Substitutions in a minibinder against a bacterial pyrophosphokinase

The target is 2-amino-4-hydroxy-6-hydroxymethyldihydropteridine pyrophosphokinase from a Rhodospirillaceae bacterium.

Target sequence: MIYVGIGSNLSSKGFSTPYQTVLSAIEHFPKFGLKVRKQSDLYESEPVPISSQPWFVNGVVEISSTKGASDILKTLHSIEDLFGRKRSALNAARTLDLDLLDYKGMIINDNPNLILPHPRINKRAFVILPLQNICPDWQSPLTKQKVSDLVTLLPEDQKIRKIDYW

Starting minibinder sequence: RRRRRLRRRLARRVRRRLRRLARELPEKGLKESDVDEIIRLFENGEIALAQIPFAVAMRANFTNEDVRSLFSMVFDIYLEVQ

Backbone model:
């Protein structure tokens, strides 16, 4: 199973919202050889540090692909480039962020450009909650911690909520 | 340098397609002057390629389905000129 984290805190130019950015990216993953198998609910999270910027929208996607982990990462970076990257201090909000979280349970820790599982996965509510949403039985390949246990260990000061469309 | 040439090629192809769309679907209200402004923003680096569909939707009467079609168009053009 291959898991990708996705997030957006869209620029202040008024052309899109974080929801539309995340959804549009996921919808077009197949054009880049990333078959979408499952998509989590989306969550809103408070900027860190607290600011007047919009909250981040985050999710996790389970994909399948014939690509190796390095090629998937290159593909994710290409997609990020199409949506634009952080350009300046004034535009500190992320346009689109794609993270390779887990690639078939592999552990890679000797390549600074490709670390698997993603090194910050265990501490981030905006990753752990969506990941639990699509894979409740997920275990870290590295630590063997279950996602349900990771949820109980999340810092209490990370404000996050599931987005309801009703 | 290579990225600048790519951006110019993308700009030309996307401009051509959007101008065609403006002429073919006048009821949507997209003007060729709007297309030229949007493409100028893209060429100057002020918006990214995937922000073009949203910029069009802000200036014209495009439905969610139309915006999805615009995303398909820009991504197809990107993959063609790679």
């Amino acid at each position: 199973m291959i898991y990708v984290g996705i997030g957006s805190n869209l620029s202040s130019k008024g052309f899109s919202t974080p929801y539309q950015t995340v959804l549009s990216a996921i919808e077009h993953f197949p054009k880049f050889g990333l078959k979408v198998r499952k998509q989590s609910d989306l969550y809103e999270s408070e900027p860190v540090p607290i600011s007047s910027q919009p909250w981040f929208v985050n999710g996790v996607v389970e994909i399948s692909s014939t690509k190796g982990a390095s090629d998937i990462l290159k593909t994710l970076h290409s997609i990020e480039d199409l949506f634009g990257r952080k350009r300046s201090a004034l535009n500190a909000a992320r346009t689109l962020d794609l993270d390779l979280l887990d690639y078939k349970g592999m552990i890679i820790n000797d390549n600074p450009n490709l670390i698997l599982p993603h090194p910050r996965i265990n501490k981030r509510a905006f990753v752990i909650l969506p990941l639990q949403n699509i894979c409740p039985d997920w275990q870290s390949p590295l630590t063997k911690q279950k996602v349900s246990d990771l949820v109980t260990l999340l810092p209490e000061d990370q404000k996050i909520r599931k987005i309801d469309y009703w | 340098r290579r990225r600048r040439r790519l951006r110019r090629r993308l700009a030309r192809r996307v401009r051509r397609r959007l101008r065609r769309l403006a002429r073919e679907l006048p009821e949507k209200g997209l003007k060729e002057s709007d297309v030229d402004e949007i493409i100028r923003l893209f060429e100057n680096g002020e918006i990214a390629l995937a922000q073009i569909p949203f910029a069009v939707a802000m200036r014209a009467n495009f439905t969610n389905e139309d915006v999805r079609s615009l995303f398909s168009m820009v991504f197809d053009i990107y993959l063609e000129v790679q």

All structures and effects described here come from computational prediction, and none has been confirmed by experiment.

Round 1 makes the substitution Phe71→Tyr in binder helix 4, and computed binding goes down. Both rings lie against target Ser24, His28 and Phe83, so the contacts alone do not explain the loss. The added hydroxyl may be costly to bury there. The starting design remains the current lead.

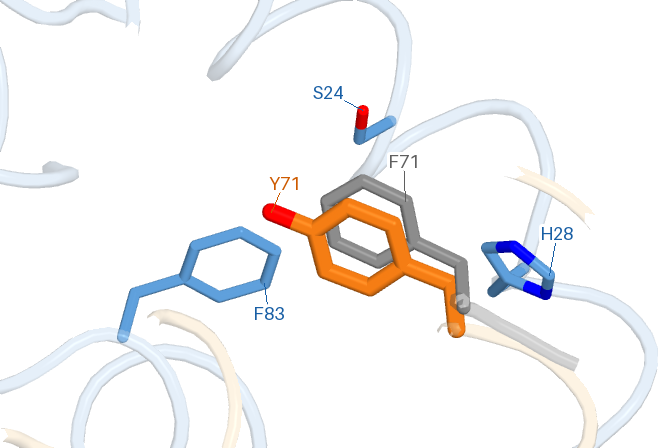
Phe71→Tyr beside target Ser24, His28 and Phe83, with the old side chain gray, the new one orange and target residues blue. Here and below, any dashes link polar atoms that lie close in one sampled model; the text goes by what most predictions agree on, which may be fewer bonds.

Round 2 tries Ala48→Phe in the binder loop before helix 3, which comes out behind in the prediction. Alanine touches target Phe83, while phenylalanine also reaches Gly84. The extra contact brings no benefit, perhaps because a bulky ring keeps the loop from settling against the target. Ala48 stays.

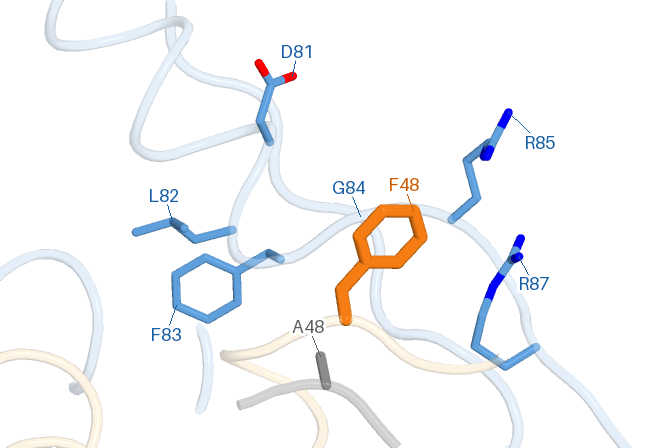
Ala48→Phe near target Leu82, Phe83 and Gly84.

In round 3, Leu79→Tyr in helix 4 is predicted to weaken binding greatly and is dropped. Leucine rests against target Lys31 and Phe32, whereas the tyrosine variant cannot be placed reliably on the target. A longer, rigid side chain with a polar tip may not fit this spot.

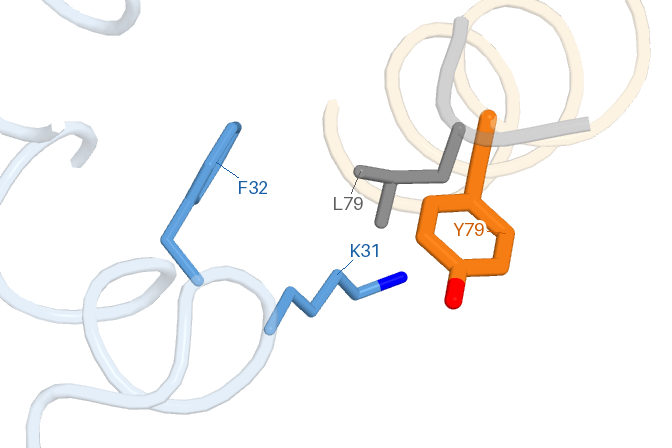
Leu79→Tyr with target Lys31 and Phe32.

Round 4 introduces Phe54→Val in helix 3, and computed binding falls sharply. The phenylalanine spans target Phe15, Ser16 and Gln20, and with valine no dependable complex emerges. Valine is probably too short to cover that surface, and its branched shape is less suited to a helix. The current lead keeps Phe54.

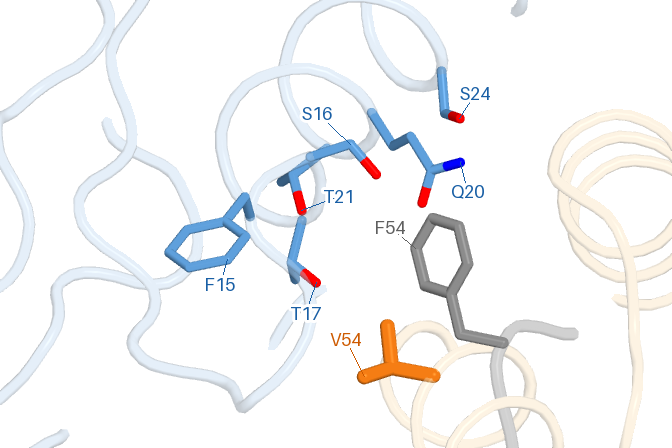
Phe54→Val facing target Phe15, Ser16 and Gln20.

Round 5 pairs Leu49→His with Arg59→Lys, both in helix 3, and comes out far behind in the prediction. Leu49 forms a backbone-to-backbone hydrogen bond with target Leu82, while Arg59 has no consistent target partner. The variant's binding mode is uncertain. Histidine could make the same backbone bond, so altered local packing is one possible cause, but the two effects cannot be separated. Neither substitution is kept.

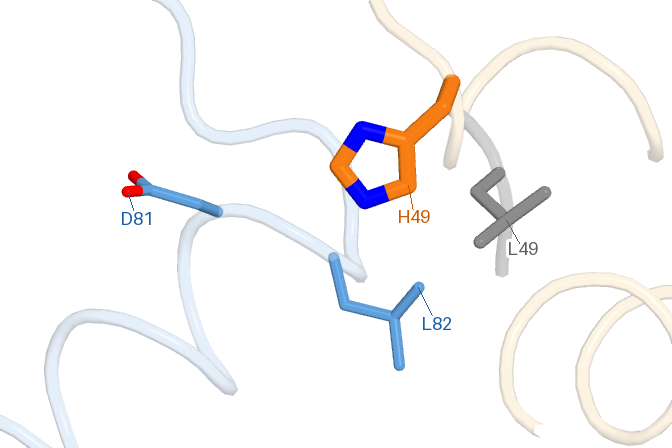
Leu49→His next to target Asp81 and Leu82.

Round 6 combines Glu46→Arg in the loop, Arg59→Ile in helix 3 and Ser72→Gln in helix 4. The set is expected to hurt binding badly and is discarded. Beforehand, Ser72 only grazes target His28 and Lys31, and the other two make no lasting contact. Afterward the binder has no well-defined placement, a loss that these sparse contacts do not explain.

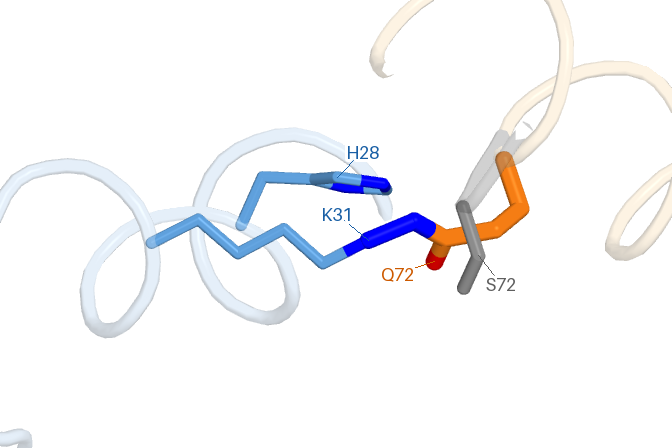
Ser72→Gln near target His28 and Lys31.

Round 7 brings Met58→Lys in helix 3 together with Phe71→Met in helix 4, and the pair is predicted to strengthen binding. Lysine preserves the contact with target Phe15, presumably through its hydrocarbon stem. Met71 keeps target His28 but gives up Ser24 and Phe83. A flexible side chain may sit more easily here than a ring, though either substitution could supply the gain. Both enter the current lead.

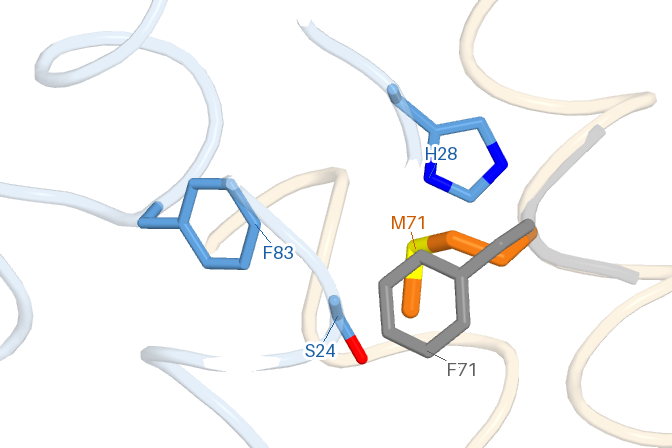
Phe71→Met with target Ser24, His28 and Phe83.

Round 8 tests Ala48→Thr in the loop with Met71→Leu and Tyr78→Arg in helix 4. Computed binding goes down steeply. In the current lead, Ala48 meets target Phe83, Met71 meets His28, and Tyr78 lies on Phe32 and Leu82. The variant yields no trustworthy arrangement. Placing a charge against that hydrophobic pair is a plausible cause, although the other substitutions may contribute. All three are set aside.

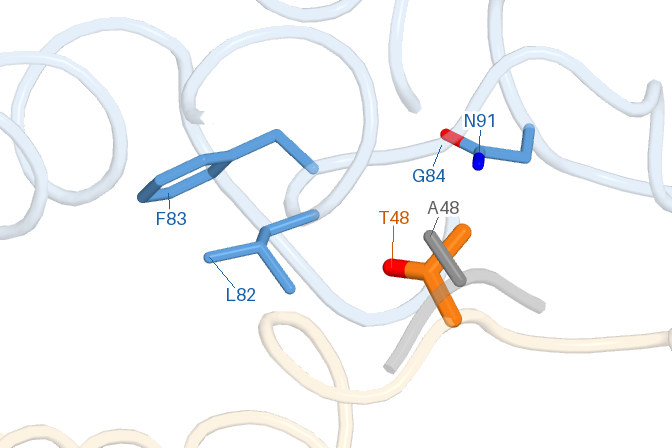
Ala48→Thr beside target Leu82, Phe83 and Gly84.

In round 9, Ala48→Val with Tyr78→His is predicted to diminish binding greatly, and the current lead stands. Valine keeps target Phe83 and adds Gly84. Histidine keeps target Phe32 and Leu82, adds Asp81 and hydrogen bonds to the backbone of target Ser78, a residue that also gains a hydrogen bond from binder Gln82. These additions do not account for the result. Crowding at binder position 48 or poorer hydrophobic cover from position 78 may outweigh them.

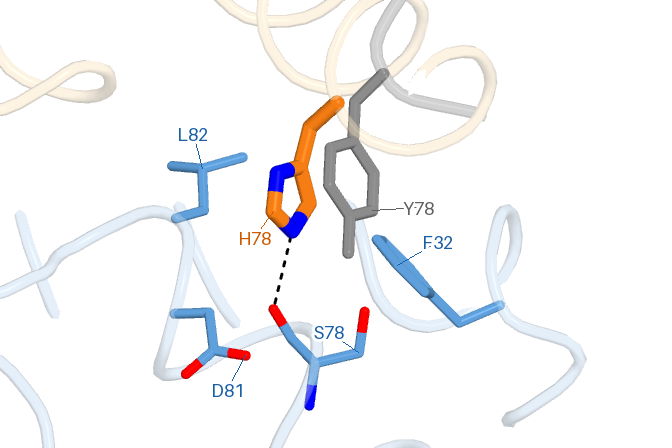
Tyr78→His among target Phe32, Ser78, Asp81 and Leu82.

Round 10 makes Phe75→Tyr in helix 4, which lands far behind in the prediction. Phe75 sits in a largely nonpolar patch formed by target His28, Phe32, Leu82 and Phe83. With just a hydroxyl added, the binder no longer docks convincingly, suggesting that the site lacks either room or a partner for that group. Phe75 is retained.

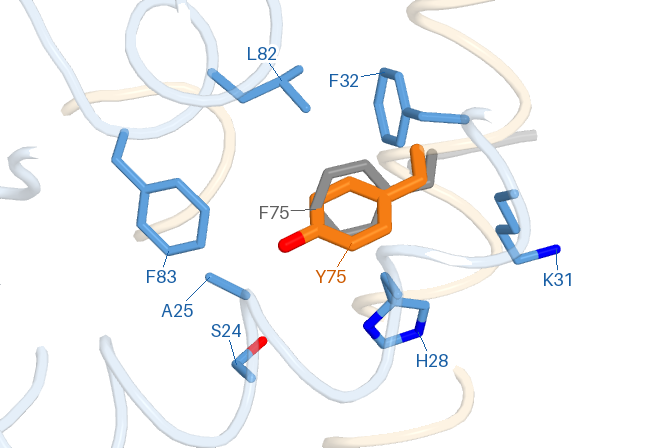
Phe75→Tyr among target His28, Phe32, Leu82 and Phe83.

Round 11 joins Leu49→Lys to Arg59→Lys, and computed binding drops a long way. In the current lead, Leu49 both leans on target Leu82 and bonds to its backbone, while the variant's position is unresolved. As in round 5, the loss may reflect a need for a hydrophobic residue at 49. Both rounds also contain Arg59→Lys, however, so that substitution cannot be cleared. The pair is dropped.

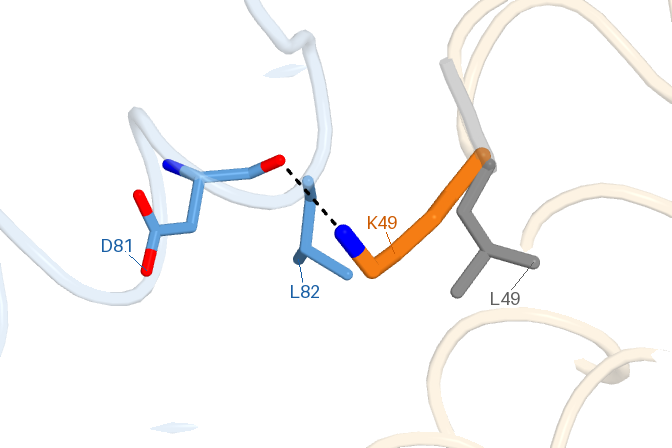
Leu49→Lys next to target Asp81 and Leu82.

Round 12 tries Leu41→Met in helix 2, leaving predicted binding about the same. Methionine reaches target Phe15, where leucine has no steady contact at this stage. The new contact apparently adds little, and the current lead keeps leucine.

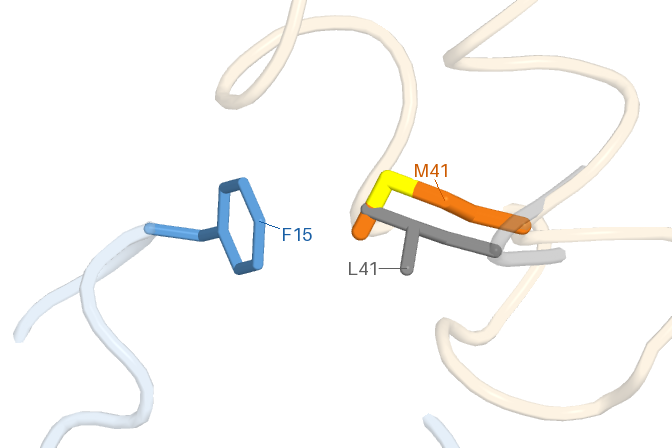
Leu41→Met near target Phe15.

Round 13 combines Phe54→Thr in helix 3 with Ser72→His and Tyr78→Trp in helix 4, and is expected to hurt binding severely. Phe54 covers target Phe15, Ser16 and Gln20, Ser72 hydrogen bonds to target Lys31, and Tyr78 touches target Phe32 and Leu82. No reliable complex forms with the replacements. Round 4 suggests that losing the Phe54 ring could be enough, though it is not isolated here. Nothing is carried forward.

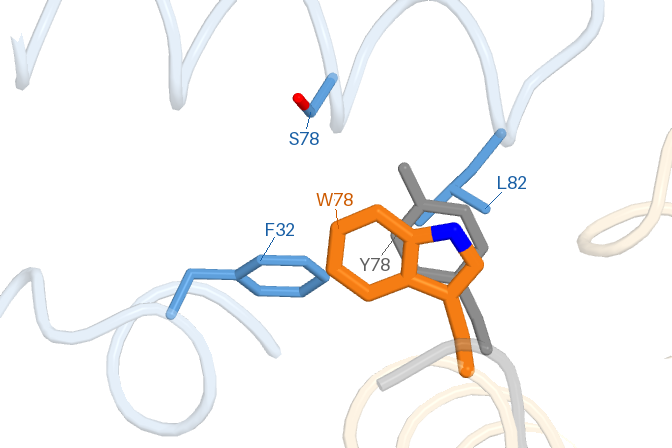
Tyr78→Trp with target Phe32, Ser78 and Leu82.

In round 14, Ala48→Gly comes out ahead in the prediction and joins the current lead. Alanine presses on target Phe83, whereas glycine only brushes Leu82, Phe83 and Gly84. Its neighbors gain contacts, however: binder Ala50 with target Leu82, and binder Gln51 with target Phe83. Removing the methyl group, or freeing the backbone, probably lets the start of helix 3 settle closer. This reading fits the losses in every variant with a larger residue at 48.

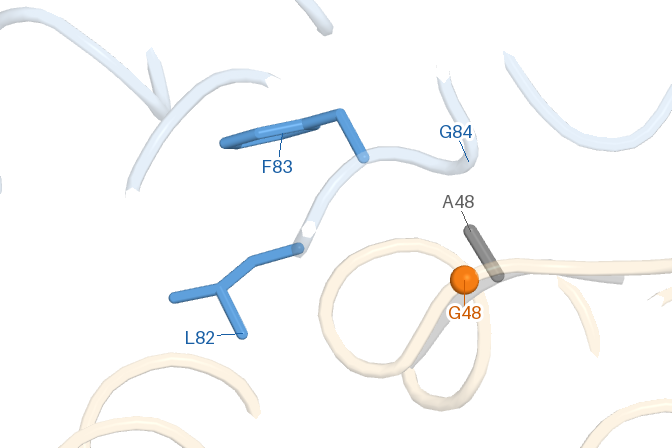
Ala48→Gly beside target Leu82, Phe83 and Gly84.

Round 15 makes Gln51→Glu in helix 3, which is predicted to boost binding. Glutamate keeps the contact with target Phe83 and now lies against Ser12, hydrogen bonding to both its backbone and its side chain. Binder Ile47 also picks up target Lys13. A carboxylate accepts hydrogen bonds through both oxygens, which likely suits the serine's backbone NH and hydroxyl. The current lead takes Glu51.

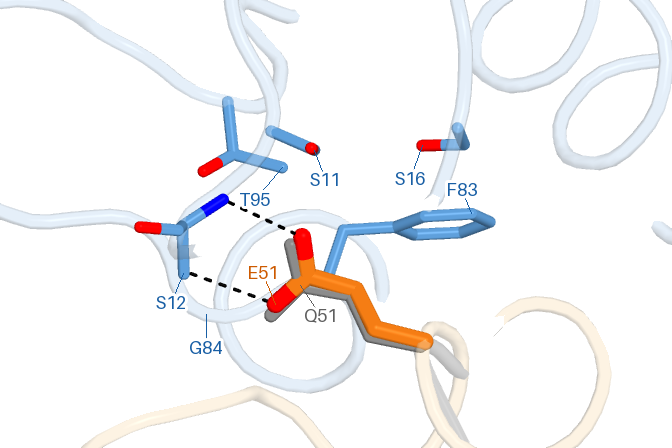
Gln51→Glu near target Ser11, Ser12 and Phe83.

Round 16 tests Asp76→Glu in helix 4, and computed binding is essentially unchanged. Aspartate forms a salt bridge with target Lys31, which the longer glutamate scarcely touches. Binder Ser72 shifts its hydrogen bond from target Lys31 to His28, and Glu51 loses its packing against target Ser12. Either these changes offset one another or the salt bridge is worth little. Asp76 stays.

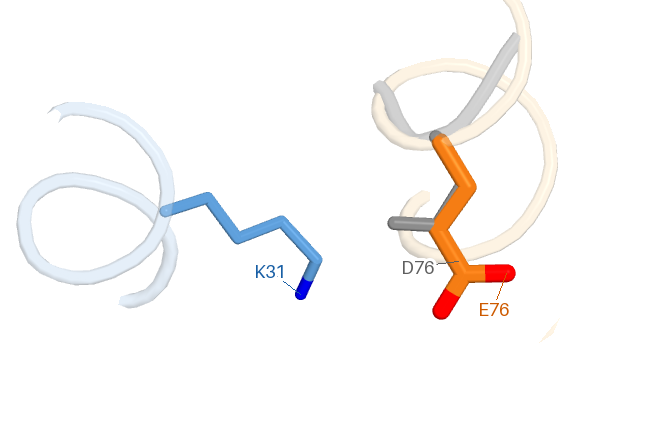
Asp76→Glu with target Lys31.

Round 17 combines Arg1→Ser at the binder's N-terminus, Arg59→Phe in helix 3 and Asp76→Asn in helix 4. Computed binding goes up, and all three are kept. Position 1 has no stable target contact before or after. Phe59 rests on target Phe15, where arginine made no regular contact, and Asn76 trades the salt bridge to target Lys31 for a glancing touch. The new aromatic contact is the likeliest source of the gain, but no variant tests it alone.

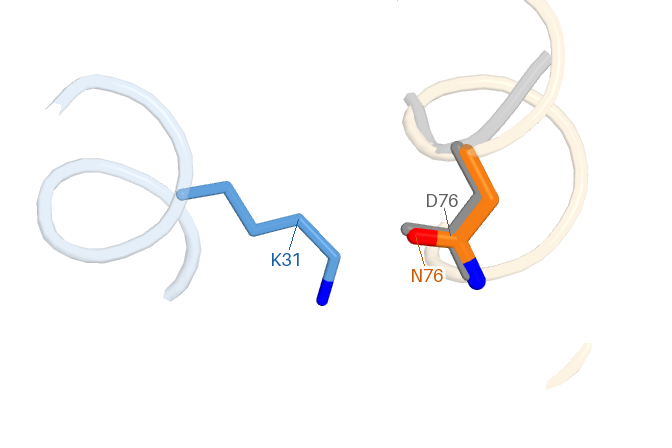
Asp76→Asn with target Lys31.

The best design overall is the one from round 17, carrying Arg1→Ser, Ala48→Gly, Gln51→Glu, Met58→Lys, Arg59→Phe, Phe71→Met and Asp76→Asn. It comes out far ahead of the starting design in the prediction, with a confidently modelled interface.

Final sequence: SRRRRLRRRLARRVRRRLRRLARELPEKGLKESDVDEIIRLFENGEIGLAEIPFAVAKFANFTNEDVRSLMSMVFNIYLEVQ

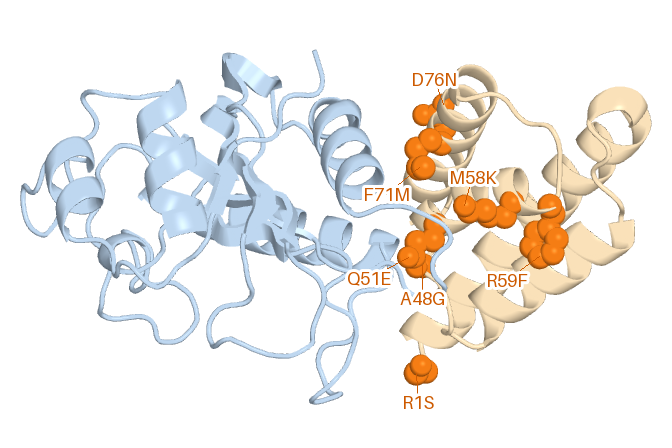
The whole final complex, with the target pale blue, the binder pale orange and side chains that differ from the start as orange spheres.

The predictions favor a binder that covers two hydrophobic areas of this target. Around target Phe32, Leu82 and Phe83, helix 4 does best with an unsubstituted phenyl ring at 75, tyrosine at 78 and leucine at 79, with Met71 alongside on target His28. Around target Phe15, the favored arrangement is a large aromatic residue at binder position 54, supported by Leu41, Ile47, Ala55, Lys58 and Phe59. The evidence for positions 58, 59 and 78, and for methionine at 71, comes only from combined substitutions.

Between these areas, the predictions favor glycine at binder position 48, backbone hydrogen bonds from Leu49 and Ala50 to target Leu82, and a carboxylate at 51 for target Ser12. Salt bridges link binder Glu46 to target Lys13 and binder Arg68 to target Glu27, though neither is tested alone, while the one from position 76 appears dispensable. The changes to avoid are bulk at 48, tyrosine at 71, 75 or 79, a small branched residue at 54 and, less certainly, histidine or a positive charge at 49 or 78.